# Fitting a minibinder to a YdhG-like domain

A surface that mixes greasy side chains with charges, histidines and backbone polar groups poses a chemical problem: a binder must cover the nonpolar parts without stranding the polar ones. Such is this site on a YdhG-like domain-containing protein from Actinomycetes.

Target sequence: MGAANDEAAIDAVAGTASPTVRRLVHDAVAMLRAVVPDAQLDVDAAAKLIGFTFAPGTYKGLFAGVIAHRGHVNLMFSNGVELISIAPEHLLQGTGKKARHITLTDPDQLADHEIRQLLRVAAERTRVSLS

Starting 70-residue minibinder: MLRVIALDKTMTEDEVLEFLDENSVSDEDKGKILEFFKKSRDGEDGYFENENFVSYADDEFVFVFFKRPR

Predicted starting complex, target first:
């Protein structure tokens, strides 16, 4: 929808986080937009989550999310278990049977080819699952 | 808009229930969400799903993603 609404909502997700985390949230969103430019956003400031989706308003369309924490950002993959076989060891974290995340503490991680490739695969798998 | 709720793991159970009420969560879902919140805080489960919602826990939050728009 409007870019100004998105920017305000993105800022709100960072909330009272440190300047470092606030910048990392914005940089992570910028990276996701560059890697998957046709994705849409579902942002809920109260939830501290910026969701990337191909079907706004649905969980099924959600393939990734940017989550602001006090000292870092988590890049969440809603179906991250499906990505474990193609990910470097130890990159994907979390437990349970579906979602995984990558802990981001350094903006240099956003240039990581492996992270960017996981986003492309996650996006493509979600596009296929919706067709 | 996808409806998402984030519960800080430092919340007390009463705070969780109050927050869910403020967010218009049904009594049935409140019970299930609280049960998962307690398990995830204790390190037992990182994922829960039923017909109504998906819940994912990371190191600081329990998220609830509702499958249907309000």
């Amino acid at each position: 929808m409007g870019a100004a609404n998105d920017e305000a909502a993105i800022d709100a997700v960072a909330g009272t986080a440190s300047p470092t985390v606030r910048r990392l949230v914005h940089d992570a969103v910028a990276m996701l937009r560059a890697v998957v430019p046709d994705a849409q956003l579902d942002v809920d400031a109260a939830a501290k989550l910026i969701g990337f989706t191909f079907a706004p308003g649905t969980y099924k369309g959600l393939f990734a999310g940017v989550i602001a924490h006090r000292g870092h950002v988590n890049l969440m993959f809603s179906n991250g278990v499906e990505l474990i076989s193609i990910a470097p060891e130890h990159l994907l974290q979390g437990t349970g049977k579906k979602a995984r995340h990558i802990t981001l503490t350094d903006p240099d991680q956003l240039a990581d080819h492996e992270i960017r490739q996981l986003l492309r695969v996650a996006a493509e798998r979600t596009r296929v699952s919706l067709s | 808009m996808l409806r998402v709720i984030a519960l800080d793991k430092t919340m007390t159970e009463d705070e969780v229930l109050e927050f869910l009420d403020e967010n218009s969560v049904s009594d049935e879902d409140k019970g299930k969400i609280l049960e998962f919140f307690k398990k995830s805080r204790d390190g037992e489960d990182g994922y829960f799903e039923n017909e109504n919602f998906v819940s994912y826990a990371d190191d600081e939050f329990v998220f609830v993603f509702f499958k249907r728009p309000r």

Every structure and every effect on binding here comes from computation, not experiment. Mutations are always in the binder, and each new design is built from and compared with the best so far, the working design.

## The central strands and nearby loops

Is the design with Tyr47 to Trp and Val54 to Trp predicted to be a better binder? No, a far poorer one. Loop residue Tyr47 originally rests on target Gly96 and Lys98, and Val54, in strand 2, on target Tyr59. With both enlarged, no reliable complex emerges. Crowding is plausible, though either mutation could be responsible.

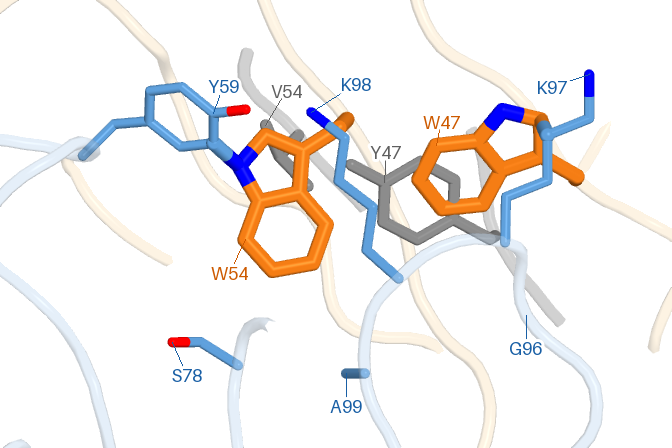
Tyr47 to Trp and Val54 to Trp near target Tyr59, Gly96 and Lys98, with old side chains gray, new ones orange and target residues blue. Only one of the repeated predictions is pictured each time, with dashes for its possible hydrogen bonds; the discussion ignores those that don't recur across predictions.

Does Tyr56 to Phe with Glu60 to Met at least match the working design? No, predicted binding falls far short. Tyr56, in strand 2, lies against target Met76 and Ala99 and hydrogen-bonds to His101, while Glu60, in the following turn, bonds to target His69. Both polar groups go at once, and the binder's placement becomes uncertain.

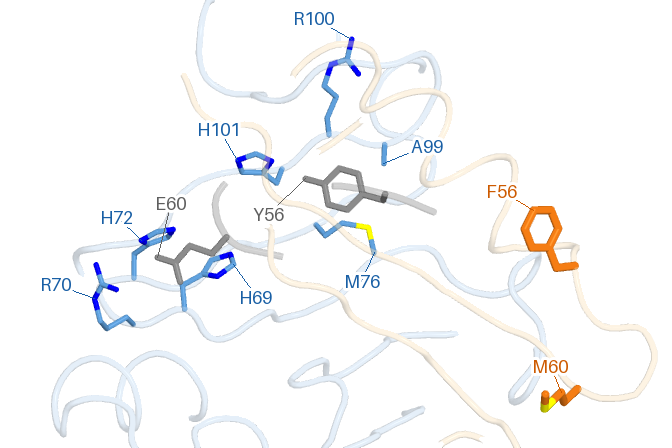
Tyr56 to Phe and Glu60 to Met, laid onto the earlier design's pose, near target His69, Met76 and His101.

Would Phe63 to Arg make binding stronger? No, it is predicted to weaken. Phe63, in strand 3, leans on target Ile67, and the mutant has no dependable bound structure. A charged group probably makes a poor cover for that hydrocarbon side chain.

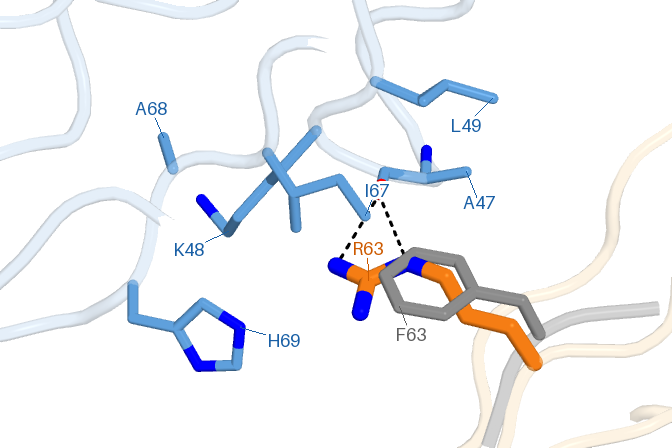
Phe63 to Arg near target Leu49 and Ile67.

## The N-terminal strand and the acidic turn

What verdict describes the predicted effect of Val4 to Thr with Gly46 to Ala? Improvement. In strand 1, Val4 contacts target Ala47 and Leu49, whereas Thr keeps only Ala47. Loop residue Gly46 grazes target Thr95, and Ala also brushes Gly96. These small shifts do not explain the gain or assign it to either mutation. Both enter the working design.

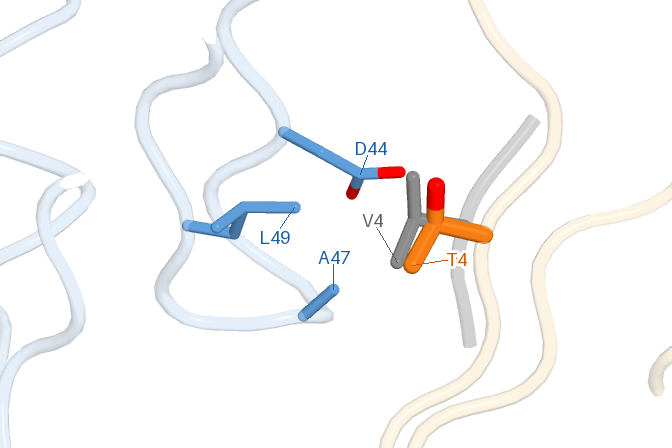
Val4 to Thr near target Asp44, Ala47 and Leu49.

Does predicted binding drop with Leu2 to Phe and Phe63 to Tyr? Yes, steeply. Leu2 lies along target Gly57, Thr58 and Tyr59, its backbone bonded to target Asp42, while Phe63 covers target Ile67. No convincing arrangement survives. A bulkier ring at 2 or a hydroxyl at 63 could each be at fault.

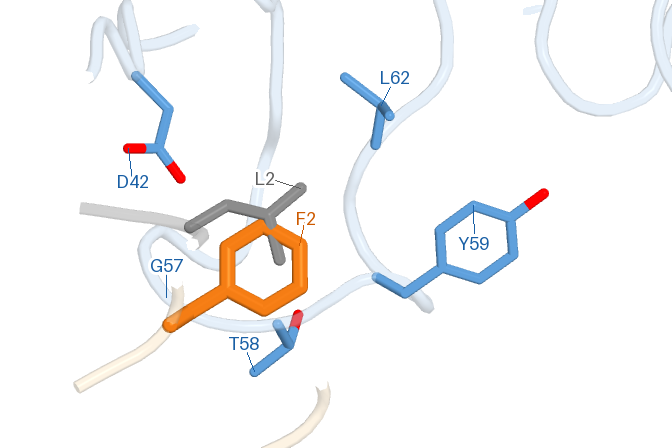
Leu2 to Phe near target Asp42, Gly57, Thr58 and Tyr59.

How can the effect of Glu60 to Ala be summarised? Reduced binding, by prediction. In the working design, Glu60 touches target His69 and forms a salt bridge with Arg70. Ala still reaches the histidine but cannot pair with a charge. That loss apparently outweighs new contacts from binder Met1 to target Val43 and binder Phe63 to target Leu49.

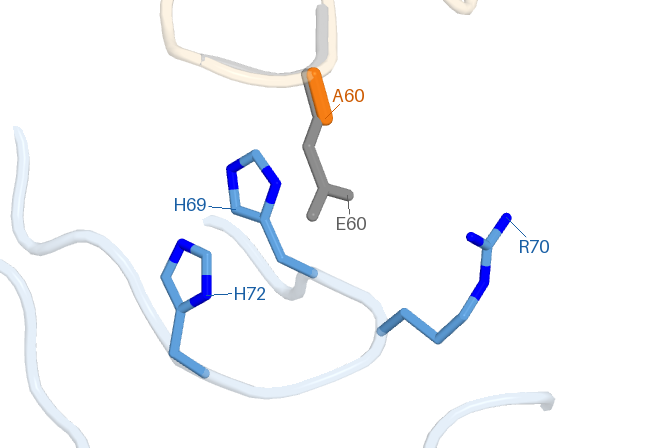
Glu60 to Ala near target His69, Arg70 and His72.

Do Thr4 to Asn and Asp58 to Gln give a better binder? No, the prediction is much poorer. Thr4 sits on target Ala47, and Asp58, in the turn, hydrogen-bonds to target His69 and Asn74. The mutant cannot be placed with confidence. Asn suits strands less well than Thr, and Gln is longer than Asp and uncharged, so either may matter.

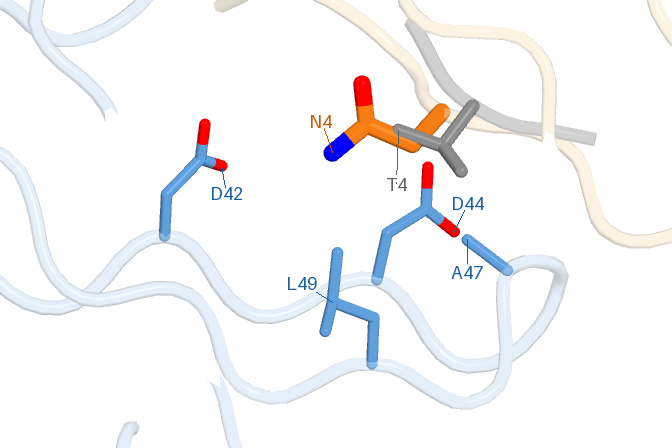
Thr4 to Asn near target Asp44, Ala47 and Leu49.

Does Leu2 to Lys with Asp58 to Asn clear the bar set by the working design? No, it is predicted to miss by a long way, with no trustworthy complex. Lys brings charge to where Leu2 meets the target's Gly57 to Tyr59 loop. Asn keeps the size of Asp58 but drops the charge facing target His69 and Asn74. Their effects cannot be separated.

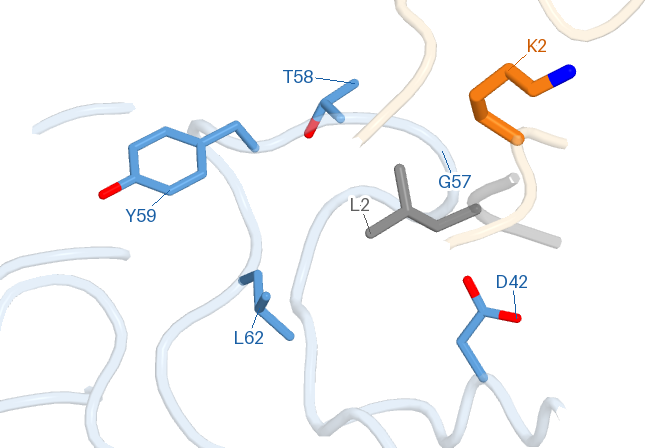
Leu2 to Lys near target Asp42, Gly57, Thr58 and Tyr59.

Would binding strengthen with Leu2 to Phe and Phe65 to Asp? No, it is expected to weaken sharply, and the binding mode is unresolved. Phe65, in strand 3, covers target Leu49 and Tyr59, where burying a carboxylate should be costly. Yet Leu2, on the neighbouring target loop, also changes, so Asp cannot take all the blame.

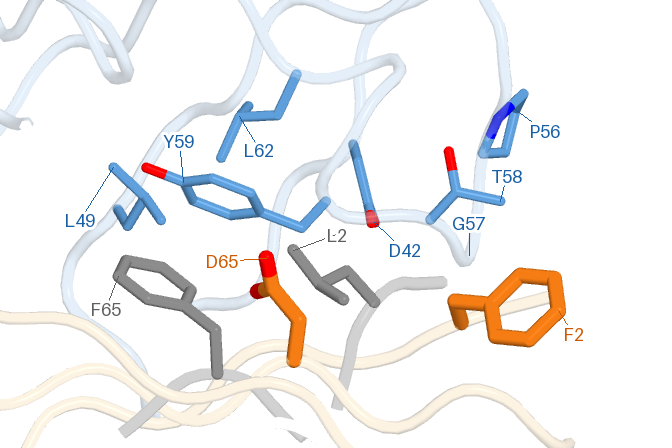
Leu2 to Phe and Phe65 to Asp near target Leu49, Thr58, Tyr59 and Leu62.

What change in binding is predicted for Tyr56 to Leu with Asp59 to Ser? None. Leu keeps target Ala99 but gives up Met76 and the His101 hydrogen bond. Ser loses the bonds from Asp59 to target His72 and Asn74, only skimming His69. New packing of binder Asp58 on target His69 and binder Phe63 on target Leu49 may compensate. The working design stays.

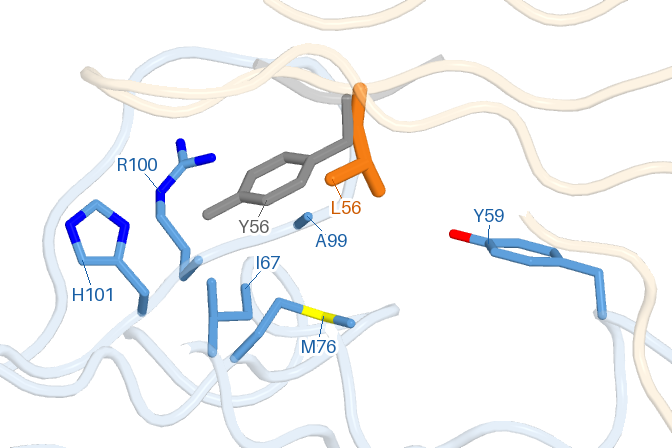
Tyr56 to Leu near target Met76, Ala99 and His101.

Does binding drop with Glu60 to Gln and Phe63 to Ser? Yes, the predicted fall is large, and no credible complex forms. Gln lacks the charge that pairs Glu60 with target Arg70, and Ser lacks the ring that covers target Ile67. Either loss could contribute.

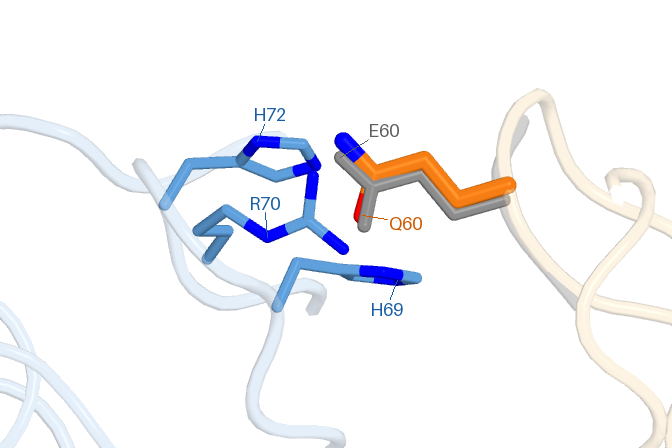
Glu60 to Gln near target His69, Arg70 and His72.

## Strand 3 and the second helix

What, in short, does Phe61 to Arg do? It greatly enhances predicted binding. Phe61, in strand 3, lies against target Lys48, Ile67 and His69. Arg keeps the His69 contact and hydrogen-bonds to the backbone of target Ala47 and Ala68, probably satisfying carbonyls that a phenyl ring cannot. Binder Glu60 also gains target His72, while binder Thr4 slips off target Ala47. Arg61 joins the working design.

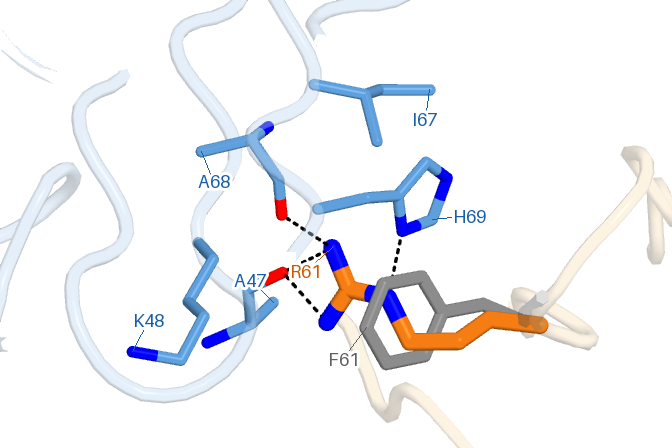
Phe61 to Arg near target Ala47, Lys48, Ala68 and His69.

Does Ser40 to Met make a better binder? No, a poorer one is predicted. Ser40, in helix 2, has no lasting target contact, whereas Met reaches target Thr95. Binder Val54 and Tyr56 gain packing too, so the contacts leave this decline unexplained.

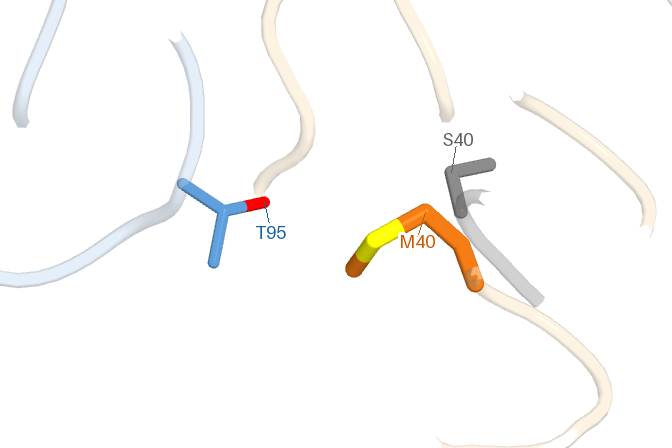
Ser40 to Met near target Thr95.

Is Arg61 to Tyr at least as good as the working design? No, its predicted binding falls short. Tyr rests on target Lys48 and His69, much as Phe did, but loses the bonds to the backbone of target Ala47 and Ala68. Gains elsewhere do not make up the difference, which supports the idea that those bonds matter more than a ring.

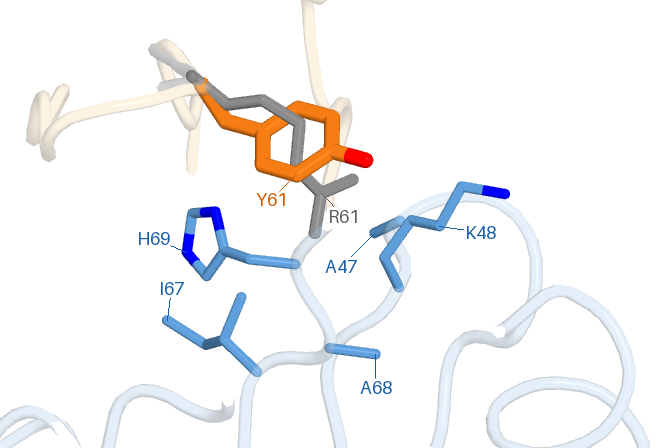
Arg61 to Tyr near target Ala47, Lys48, Ala68 and His69.

## Strand 2 and its surroundings

Would Thr4 to Val with Phe53 to Tyr strengthen binding? Yes, it is predicted to get stronger. Thr4 by now only grazes the target, whereas Val sits on target Ala47 and bonds through its backbone to Asp44. Position 53, in strand 2, makes no steady contact with either ring. Binder Ala46 gains a backbone bond to target Thr95, while binder Leu2 leaves target Gly57 and Thr58. Neither mutation is tested alone, and both are carried forward.

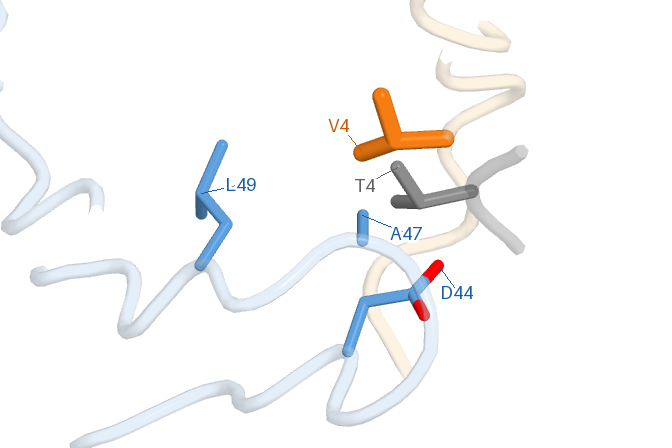
Thr4 to Val near target Asp44, Ala47 and Leu49.

Which word captures the predicted binding with Phe36 to Tyr and Tyr56 to Phe? Unchanged. In helix 2, Tyr gives up the hold of Phe36 on target Thr95 and Gly96, and binder Ala46 loses its backbone bonds there. Phe56 lacks the hydrogen bond to target His101 but still packs on it, Met76 and Ala99, and exchanges Arg100 for Ile67. The hydroxyl seems dispensable in this setting. Neither mutation is kept.

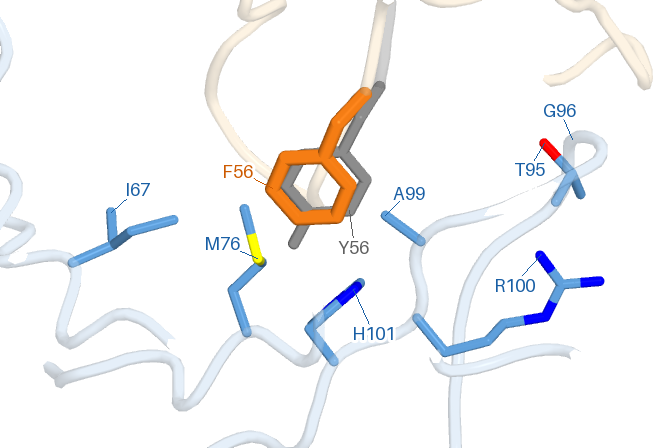
Tyr56 to Phe near target Ile67, Met76, Ala99 and His101.

Does predicted binding drop with Tyr56 to Asn? Yes, it does. Of the tyrosine's partners, target Met76, Ala99, Arg100 and His101, Asn retains only Ala99, and binder Ala46 again loses its backbone bonds. Leu also reached only Ala99, yet its design held level, so nonpolar character may count here, although Leu came with another mutation.

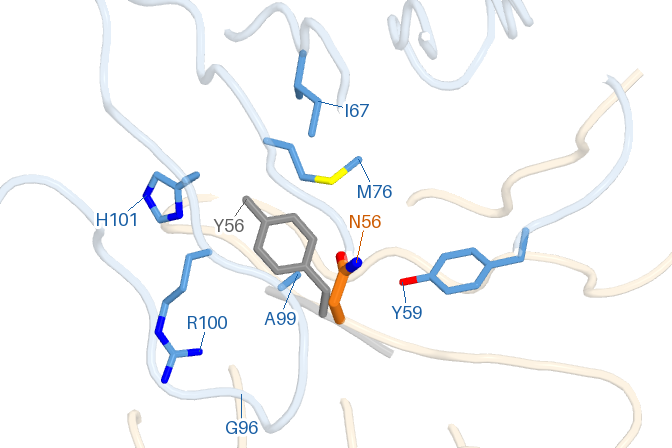
Tyr56 to Asn near target Met76, Ala99, Arg100 and His101.

What is the overall effect of Val54 to Tyr? Greatly reduced binding is predicted. Tyr touches target Tyr59 and Lys98 just as Val does, but binder Val4 loses its hold on target Asp44 and Ala47, and binder Ala46 its bond to target Thr95. The ring may wedge the partners apart, which would also fit the earlier design with Trp here.

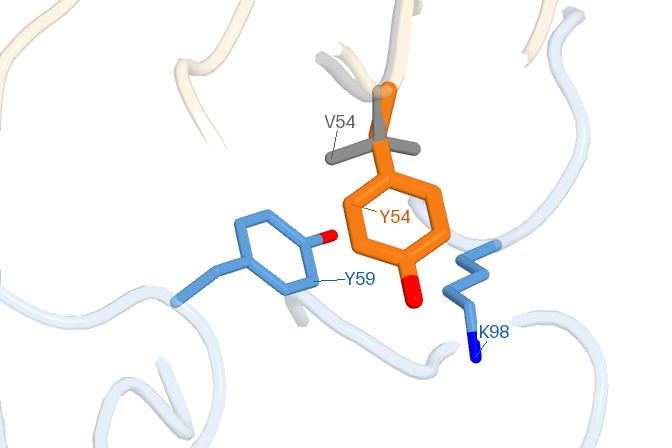
Val54 to Tyr near target Tyr59 and Lys98.

## What this target wants

The best design carries Gly46 to Ala, Phe53 to Tyr and Phe61 to Arg, with Val restored at position 4. Its modelled interface is confident, and it is predicted to bind far better than the start.

Final sequence: MLRVIALDKTMTEDEVLEFLDENSVSDEDKGKILEFFKKSRDGEDAYFENENYVSYADDERVFVFFKRPR

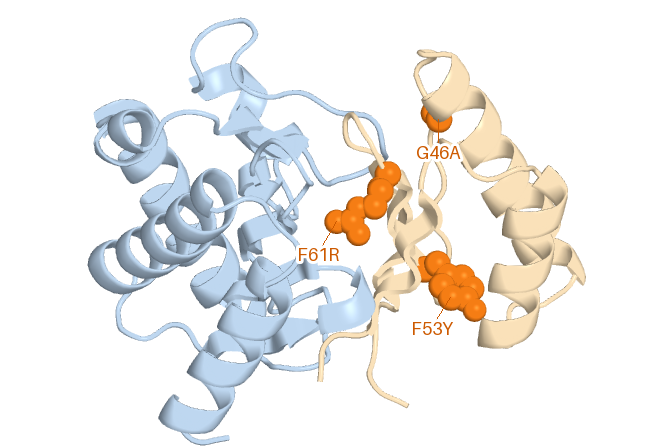
The final complex, target pale blue and binder pale orange, with side chains that differ from the start as orange spheres.

The predictions most clearly favor Arg at binder position 61, donating hydrogen bonds to the backbone of target Ala47 and Ala68. Beside it, they favor Glu60 near target His69, Arg70 and His72. Asp58, bonded to target His69 and Asn74, also looks worth keeping, though it changes only in paired mutations; Asp59 appears more negotiable.

The nonpolar part of the site favors Phe63 and Phe65 over target Leu49, Ile67, Tyr59 and Met76, a sizeable hydrophobic side chain at 56, and compact Val at 54. Leu2, Val4 and Ala46 hold the edges, partly through backbone bonds, but the evidence for them comes from paired mutations.

The predictions argue against large rings at 54, charge at 63, a small polar residue at 56, removing the acid at 60, and Met at 40, where extra contact comes with weaker computed binding.